Q: How can a small helical protein grip a surface where charged lysines and arginines lie among hydrophobic side chains? The target is large ribosomal subunit protein uL23 from Planctomycetota.

Target sequence: MRDPRQIVLRPLLNEKGELLKQRVRAYPFEVAVSATKIEIRNAIEQIFDNVKVVAVRTMMRKGKMRRLRYKTGRTRHWKRALVFLSPDSTIDM

Starting binder, 91 residues: SDYEKFLEALEDRVDRLIERRVARNFGGYGLDEETLEEIETIIYGKIMMLLQKVMEKADASIEELIEIGEEYLAELIEEFVEIIEEEEEEQ

A model of the two together, with the target as the first chain:
């Protein structure tokens, strides 16, 4: 298996992430574009102790529009994952 | 593993079901994309928690699980539609 840190890149910490945690125990992450739901599940359970993943949703996100010196360009596409945890599991961030 | 592949297939089927039903039932209310995504996320989480409990208690096929999920999805959509319509009437 690949290094879990090559699959799960970083948590996405914002106000919406807190609301999702409260309502359905969903935790957002940036993941490798090539990552499958299976790889993401396994990586999360390896990175965090005593965590059981119920489900994974993935979605592709467009890069942000940025003004470059003489033209506008778009940053790279990235993959977002929502990781849903069992009631007995929590991720401290 | 065969279980991991089964689960991934179930997750994909539920995703597609929710996307179709949310577009059909909420497309006429002028909700922004962010609000629609939040509704989908809540519904997906509730459905997958239910289906996990079913899988713990019974040996069910994907088709049986999707049928159960569809029934619960209909209930959840009615609840959200009622909330949205009440908010529009009060504004």
């Amino acid at each position: 298996m690949r290094d879990p840190r090559q699959i799960v890149l970083r948590p996405l910490l914002n106000e919406k992430g807190e609301l999702l945690k409260q309502r359905v125990r969903a935790y957002p992450f940036e993941v490798a574009v090539s990552a499958t739901k299976i790889e993401i599940r396994n990586a999360i359970e390896q990175i965090f102790d005593n965590v059981k993943v119920v489900a994974v949703r993935t979605m592709m996100r467009k890069g942000k529009m940025r003004r470059l010196r003489y033209k506008t360009g778009r940053t790279r596409h990235w993959k977002r994952a929502l990781v849903f945890l069992s009631p007995d599991s929590t991720i401290d961030m | 593993s065969d279980y991991e592949k089964f689960l991934e297939a179930l997750e994909d089927r539920v995703d597609r079901l929710i996307e179709r039903r949310v577009a059909r039932n909420f497309g006429g209310y002028g909700l922004d994309e962010e609000t629609l995504e939040e509704i989908e996320t809540i519904i997906y989480g509730k459905i997958m928690m239910l289906l996990q409990k079913v899988m713990e208690k019974a040996d069910a096929s994907i088709e049986e699980l999707i049928e159960i999920g569809e029934e619960y999805l209909a209930e959840l959509i009615e609840e959200f539609v009622e909330i949205i319509e009440e908010e529009e009437e009060e504004q």

A: It has to meet the charges and cover the nonpolar patches in a single pose. All structures and binding effects here are computed, with nothing measured. Each design edits the template, meaning the best binder so far; edited residues are the binder's, and their partners are the target's.

Q: Take Glu4Phe, Asp15Trp, Glu40Trp and Tyr44Trp. Glu4 touches the target's Ile38 and Asn42, while Asp15 and Glu40 pair with Arg57. Tyr44 lies against Ala55, Arg57 and Phe84 and hydrogen-bonds to the Val56 backbone. How does this design rank against the template?

A: Far below it in predicted binding, with no reliable pose. Removing two acids and crowding three tryptophans around Arg57 may be responsible.

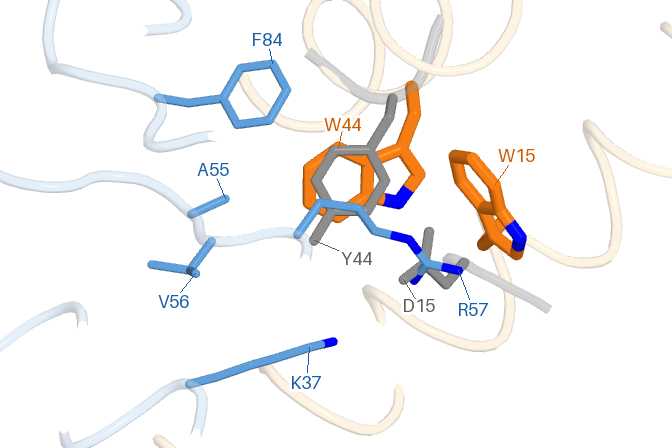
Tyr44Trp and Asp15Trp near Val56, Arg57 and Phe84, with old side chains gray, new ones orange and target residues blue. These views use one predicted model apiece and draw its polar contacts as dashes; the text goes by what most predictions agree on, which may be fewer bonds.

Q: Now Glu4Phe, Lys5Asn, Glu8Asp and Glu38Leu. On the first helix, Glu8 rests on target Lys37 and Ile38, and Lys5 just grazes the latter; on the second, Glu38 brushes Lys16. Is this likely to harm binding?

A: No, it is predicted to be neutral, and the template stays. Phe4 meets Ile38 and Arg41, Asp8 pairs with Lys37, and Leu38 reaches Leu19. Binder Tyr44 loses its backbone hydrogen bond, so gains and losses may cancel.

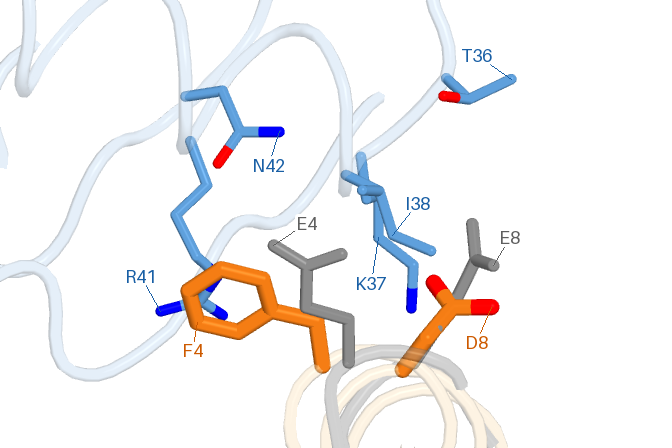
Glu8Asp and Glu4Phe beside target Lys37, Ile38, Arg41 and Asn42.

Q: Asp15Glu and Tyr44Arg change two residues that touch target Arg57. Is this design expected to bind less well than the template?

A: Yes, much weaker binding is predicted, and the binder finds no convincing placement. Arg44 would replace a well-packed ring with a positive charge beside Arg57, though the longer acid may also contribute.

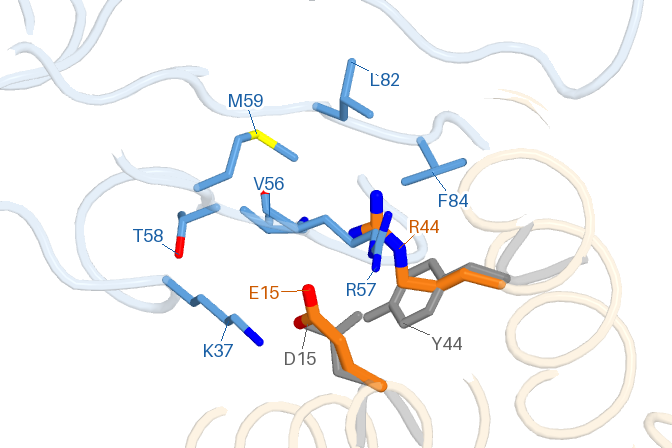
Tyr44Arg and Asp15Glu near target Arg57 and Phe84, overlaid on the template's pose.

Q: In Glu34Asp with Glu38Phe, the old Glu34 forms a salt bridge to target Lys16, which Glu38 hardly reaches. Is the design expected to keep, gain or lose binding?

A: It is predicted to gain, and becomes the template. Asp34 only grazes Lys16, but Phe38 settles against Leu19 and Leu20. Covering those leucines plausibly outweighs the weakened charge pairing, although neither edit appears alone.

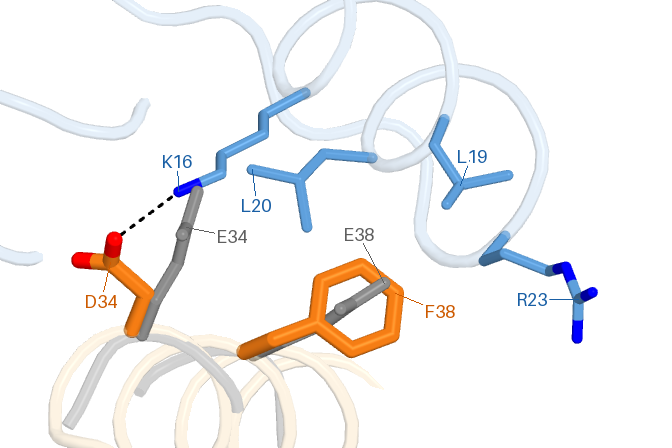
Glu38Phe and Glu34Asp beside target Lys16, Leu19 and Leu20.

Q: Consider Glu4Gln, Asp12Asn, Glu37Asp and Ile66Met. Glu4 meets target Ile38 and Asn42, Asp12 pairs with Lys37, and Glu37 with Arg61 and Arg80. Ile66, on the third helix, has no lasting partner. Is this predicted to hold on more tightly?

A: In the prediction, yes, and all four edits enter the template. Gln4 keeps the same partners, Asn12 hydrogen-bonds to Lys37, Asp37 retains only Arg80, and Met66 makes no steady contact. These contacts do not explain the gain.

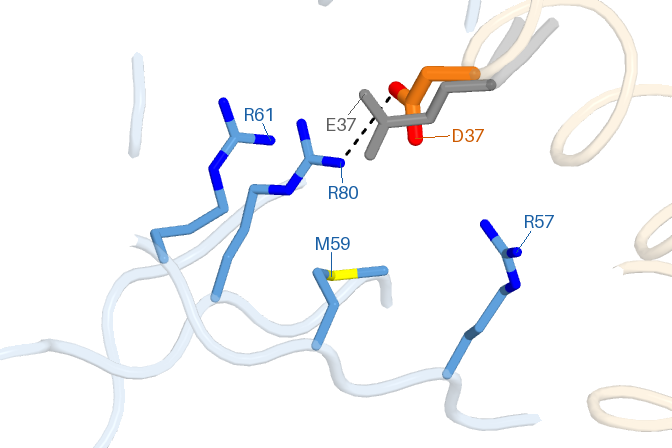
Glu37Asp among target Arg57, Arg61 and Arg80.

Q: Asp15 pairs with target Arg57, and Met48 rests on Ala55. Could Asp15Glu with Met48Glu boost predicted binding?

A: No, predicted binding falls sharply. Glu15 switches its salt bridge to Lys37, while Glu48 sets a charge against nonpolar Ala55. The binder also loses Leu7's packing on Arg41, Glu11's on Lys37, and Tyr44's backbone hydrogen bond. Either edit might displace these neighbors.

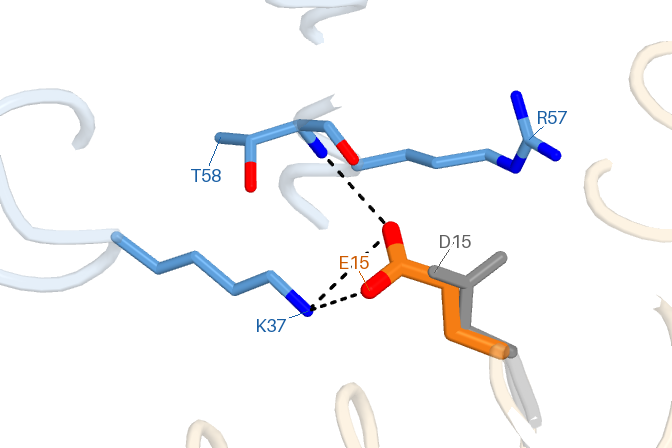
Asp15Glu near target Lys37, Arg57 and Thr58.

Q: Asn12 hydrogen-bonds to target Lys37, and Ile42 lies against Arg23 and Val24. Where does Asn12His with Ile42Val rank?

A: Far below the template in the prediction, without a dependable pose. Valine offers less nonpolar surface, and histidine may miss the hydrogen bond.

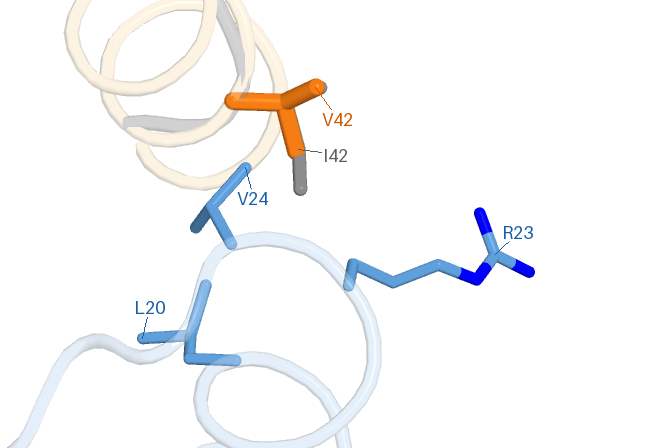
Ile42Val near target Arg23 and Val24, overlaid on the template's pose.

Q: Asn12Ser shortens that partner of target Lys37, and Tyr44His changes the ring lying on Ala55, Arg57 and Phe84. Is harm likely?

A: Yes, severe harm is predicted, and no trustworthy complex emerges. Both replacements are shorter, so they may fall short of Lys37 and the Val56 backbone.

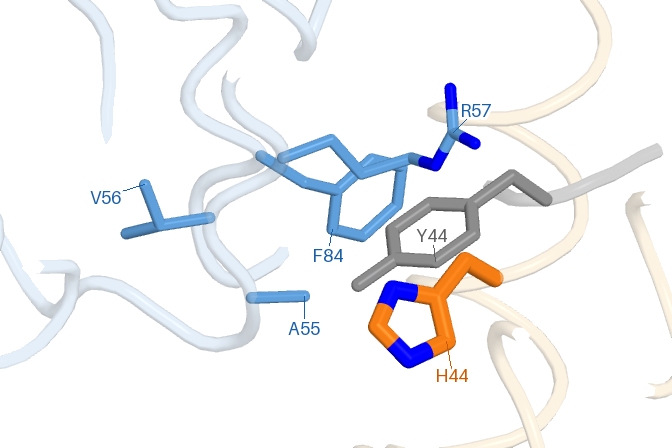
Tyr44His beside target Ala55, Val56, Arg57 and Phe84.

Q: Glu8 touches target Lys37 and Ile38 and hydrogen-bonds to the Lys37 backbone; Phe38 covers Leu19 and Leu20. Would one expect Glu8Asp with Phe38Leu to bind less well?

A: Yes, a large loss is predicted. The pose shifts, Asp8 loses steady contact, and Leu38 moves to Gly17, Lys21 and Pro28. Both residues appear in the earlier neutral design, but there leucine replaces glutamate. Here it replaces a broad ring, which may be what steadies the pose.

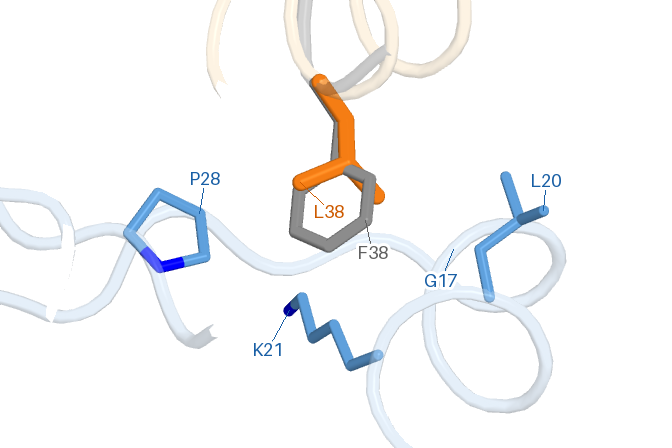
Phe38Leu near target Gly17, Lys21 and Pro28, with the template overlaid on the variant's pose.

Q: Next come Thr41Ile, Tyr44Arg, Met48Phe and Gln52His, along the second helix. Thr41 sits against target Leu20, Leu82 and Phe84, Tyr44 spans Ala55 to Arg57, Met48 touches Ala55, and Gln52 touches Val54. Is predicted binding kept, gained or lost?

A: A heavy loss is predicted, with no settled pose. Arg44 again brings like charges together, but the other edits could share the blame.

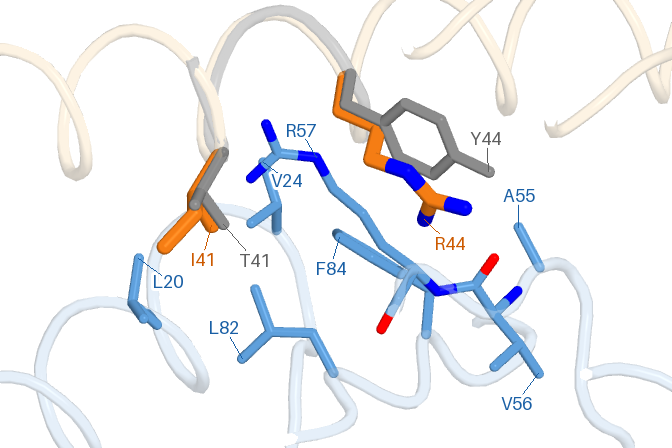
Thr41Ile and Tyr44Arg near target Leu20, Arg57 and Phe84, overlaid on the template's pose.

Q: What about Asp34Trp, Glu40Trp, Thr41Phe and Gln52Ile? In this template Asp34 pairs with target Lys16 and Glu40 with Arg57; Thr41 meets Leu20, Leu82 and Phe84, and Gln52 meets Val54. Is the modelled grip tighter?

A: No, the modelled grip is far looser and the placement uncertain. Two acids disappear, and phenylalanine may overfill the threonine's space.

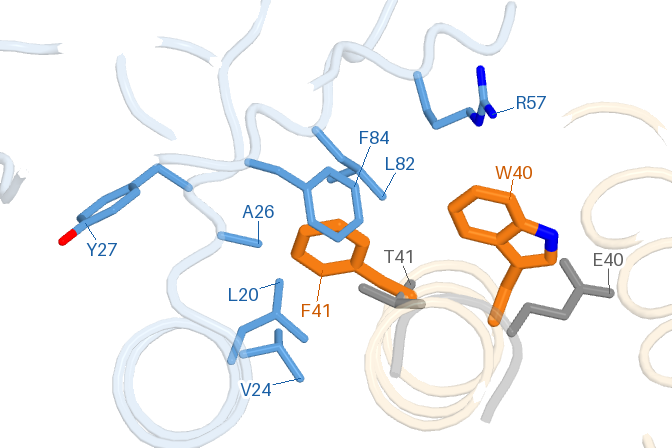
Thr41Phe and Glu40Trp near target Leu20, Arg57, Leu82 and Phe84.

Q: Leu7 rests on target Arg41, Asn12 bonds to Lys37, Thr41 nestles against Leu20, Leu82 and Phe84, and Lys46 skims Val24. Could Leu7Tyr, Asn12Tyr, Thr41Leu and Lys46Trp strengthen computed binding?

A: No, predicted binding drops steeply, with no credible pose. Every side chain grows, so crowding is plausible. Binder position 41 may have little spare room, though its edits always come with others.

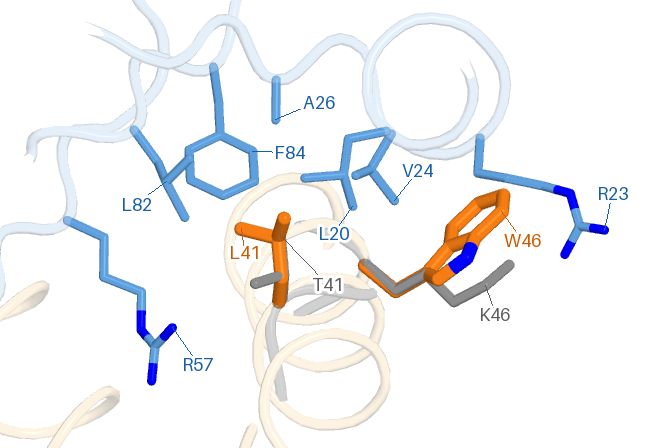
Thr41Leu and Lys46Trp near target Leu20, Val24 and Phe84, overlaid on the template's pose.

Q: Glu40 pairs with target Arg57, and Ile42 touches Arg23 and Val24. How does Glu40Asp with Ile42Tyr rank?

A: Its predicted binding is far below the template's. Asp40 keeps the salt bridge, but Tyr42 lies against Val24 and Phe84, the pose moves, and binder Asp34 loses Lys16. The large ring may push the helix aside, or the shorter acid may pull it.

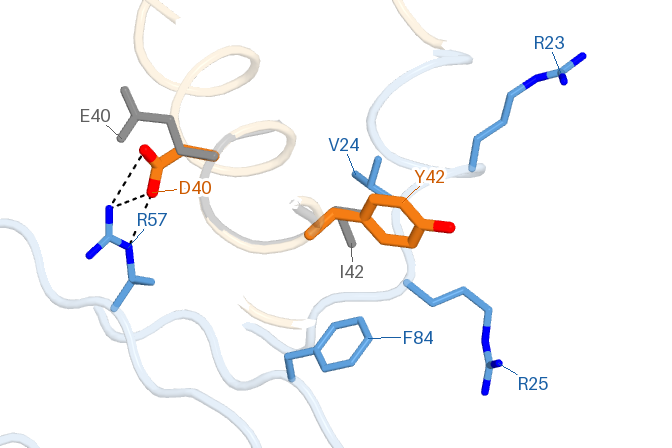
Ile42Tyr and Glu40Asp near target Val24, Arg57 and Phe84, with the template overlaid on the variant's pose.

Q: Met49 touches target Pro87, while Glu70, on the third helix, has no regular partner. Is Met49Phe with Glu70Met likely to be harmful?

A: No, it is predicted to be beneficial, and both edits join the template. Phe49 contacts Val24, Val54 and Leu85, a nonpolar cluster well suited to a phenyl ring. That probably explains the gain, although an indirect effect of Met70, which makes no steady contact, remains possible.

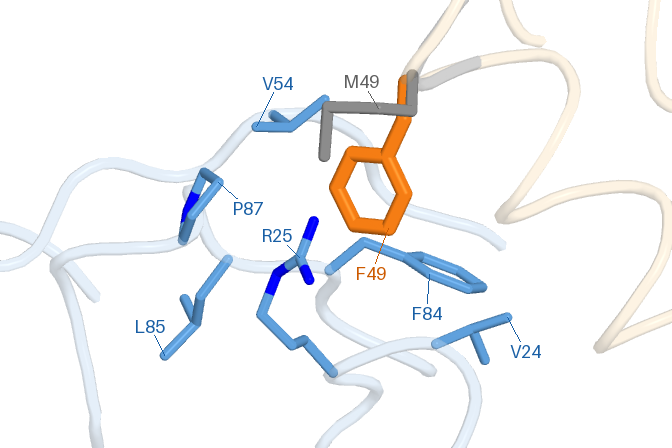
Met49Phe among target Val24, Val54, Leu85 and Pro87.

Q: Glu8Trp replaces the acid on target Lys37 and Ile38, and Phe49Tyr alters the ring on Val24, Val54 and Leu85. Is weaker binding expected?

A: Yes, far weaker binding is predicted, with no clear docking position. Tryptophan cannot mimic the carboxylate, and tyrosine may bury a hydroxyl among nonpolar groups.

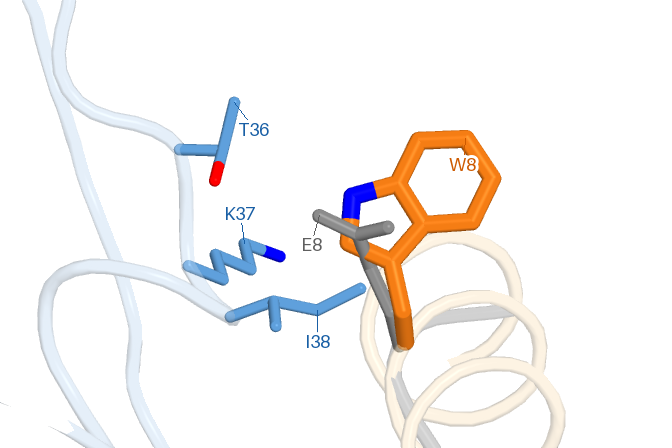
Glu8Trp beside target Thr36, Lys37 and Ile38.

Q: Asn12 bonds to target Lys37, and Phe38 lies on Leu19 and Leu20. Is Asn12His with Phe38Arg predicted to keep, gain or lose binding?

A: It is expected to lose a great deal. His12 only brushes Lys37, and Arg38 skims Lys16, Leu19 and Leu20. Arginine probably covers the leucines poorly and is repelled by Lys16.

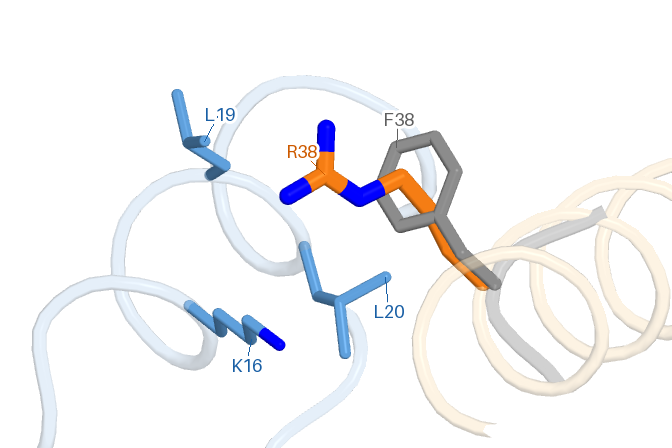
Phe38Arg near target Lys16, Leu19 and Leu20.

Q: Take Leu7Phe, Glu8Ile, Lys46Gln and Phe49Trp. Leu7 meets target Arg41, Glu8 meets Lys37 and Ile38, Lys46 grazes Val24, and Phe49 sits on Val24, Val54 and Leu85. Is this expected to hold more tightly?

A: No, the computed hold is much weaker, and the pose is unresolved. Isoleucine cannot make Glu8's side-chain hydrogen bond, and tryptophan may be too large for the cluster.

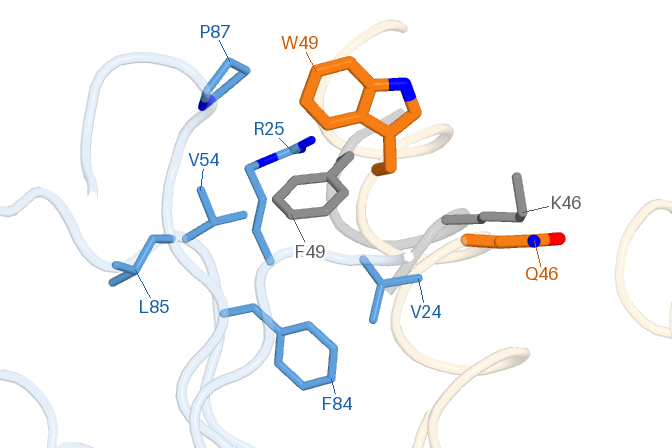
Phe49Trp and Lys46Gln near target Val24, Val54 and Leu85.

Q: Asp15 and Glu40 both form salt bridges to target Arg57. Could Asp15Gly with Glu40Arg boost modelled binding?

A: No, predicted binding falls greatly, and no firm pose remains. Arg57 loses two partners and faces a like charge; glycine may also loosen the first helix.

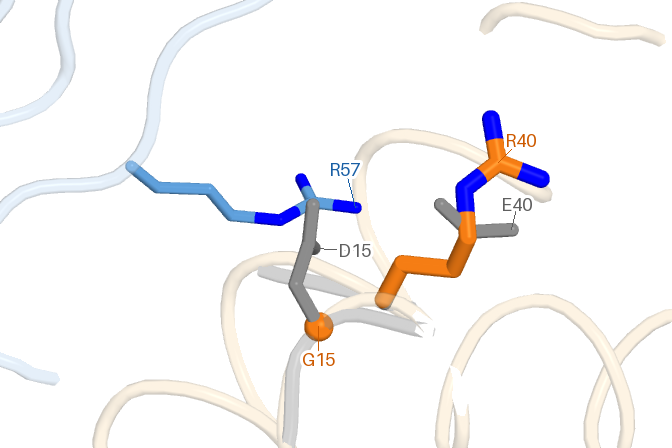
Asp15Gly and Glu40Arg around target Arg57, overlaid on the template's pose.

Q: Glu8 lies on target Lys37 and Ile38, and Asp34 pairs with Lys16. Where does Glu8Gly with Asp34Asn rank?

A: Far below the template in predicted binding. Gly8 makes no lasting contact, Asn34 only grazes Lys16 and Arg61, and binder Glu11 stops packing on Lys37. Losing acids at two separate basic sites probably loosens both helices.

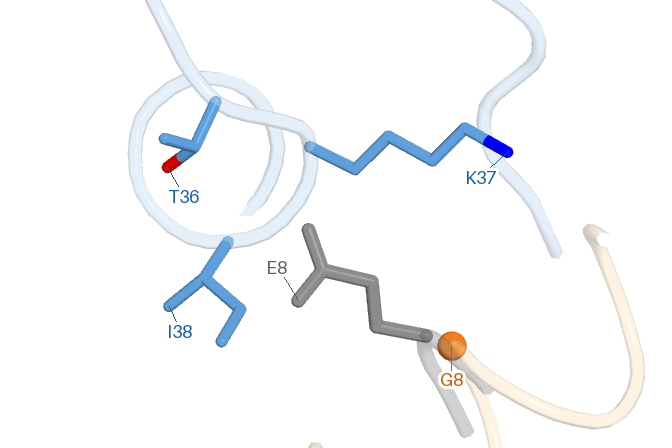
Glu8Gly beside target Thr36, Lys37 and Ile38.

Q: Which design is best overall?

A: The one carrying Glu4Gln, Asp12Asn, Glu34Asp, Glu37Asp, Glu38Phe, Met49Phe, Ile66Met and Glu70Met. It is predicted to bind far better than the start, with a confidently modelled interface.

Final sequence: SDYQKFLEALENRVDRLIERRVARNFGGYGLDEDTLDFIETIIYGKIMFLLQKVMEKADASIEELMEIGMEYLAELIEEFVEIIEEEEEEQ

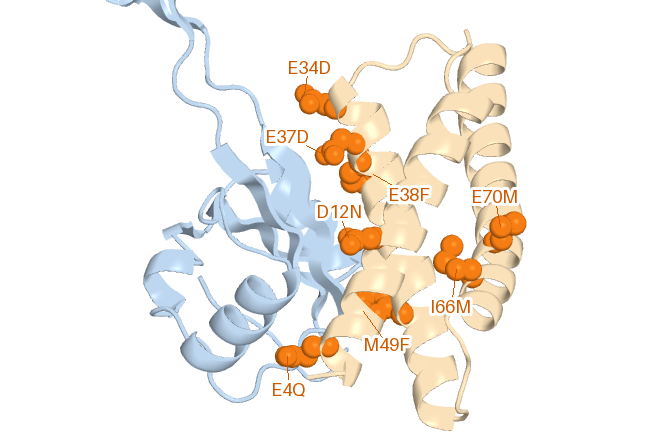
The final complex, with the target pale blue, the binder pale orange and side chains that differ from the start as orange spheres.

Q: What does this target want from a binder?

A: The predictions favor a nonpolar second helix flanked by acids. Binder Phe38 covers target Leu19 and Leu20, and Phe49 covers Val24, Val54 and Leu85. Between them sit compact Thr41, aliphatic Ile42, and Tyr44, which combines packing with a hydrogen bond to the target's Val56 backbone.

Around these, binder Asp15, Asp37 and Glu40 meet Arg57, with Asp37 also reaching Arg80. Asp34 pairs with Lys16 and Glu11 with Arg41, while Glu8 and Asn12 hydrogen-bond to Lys37.

The predictions disfavor arginine at binder positions 38, 40 and 44, stripping the acids around target Arg57, and enlarging binder residues 41, 42 or Phe49. Since every design combines edits, these preferences for individual positions remain inferences.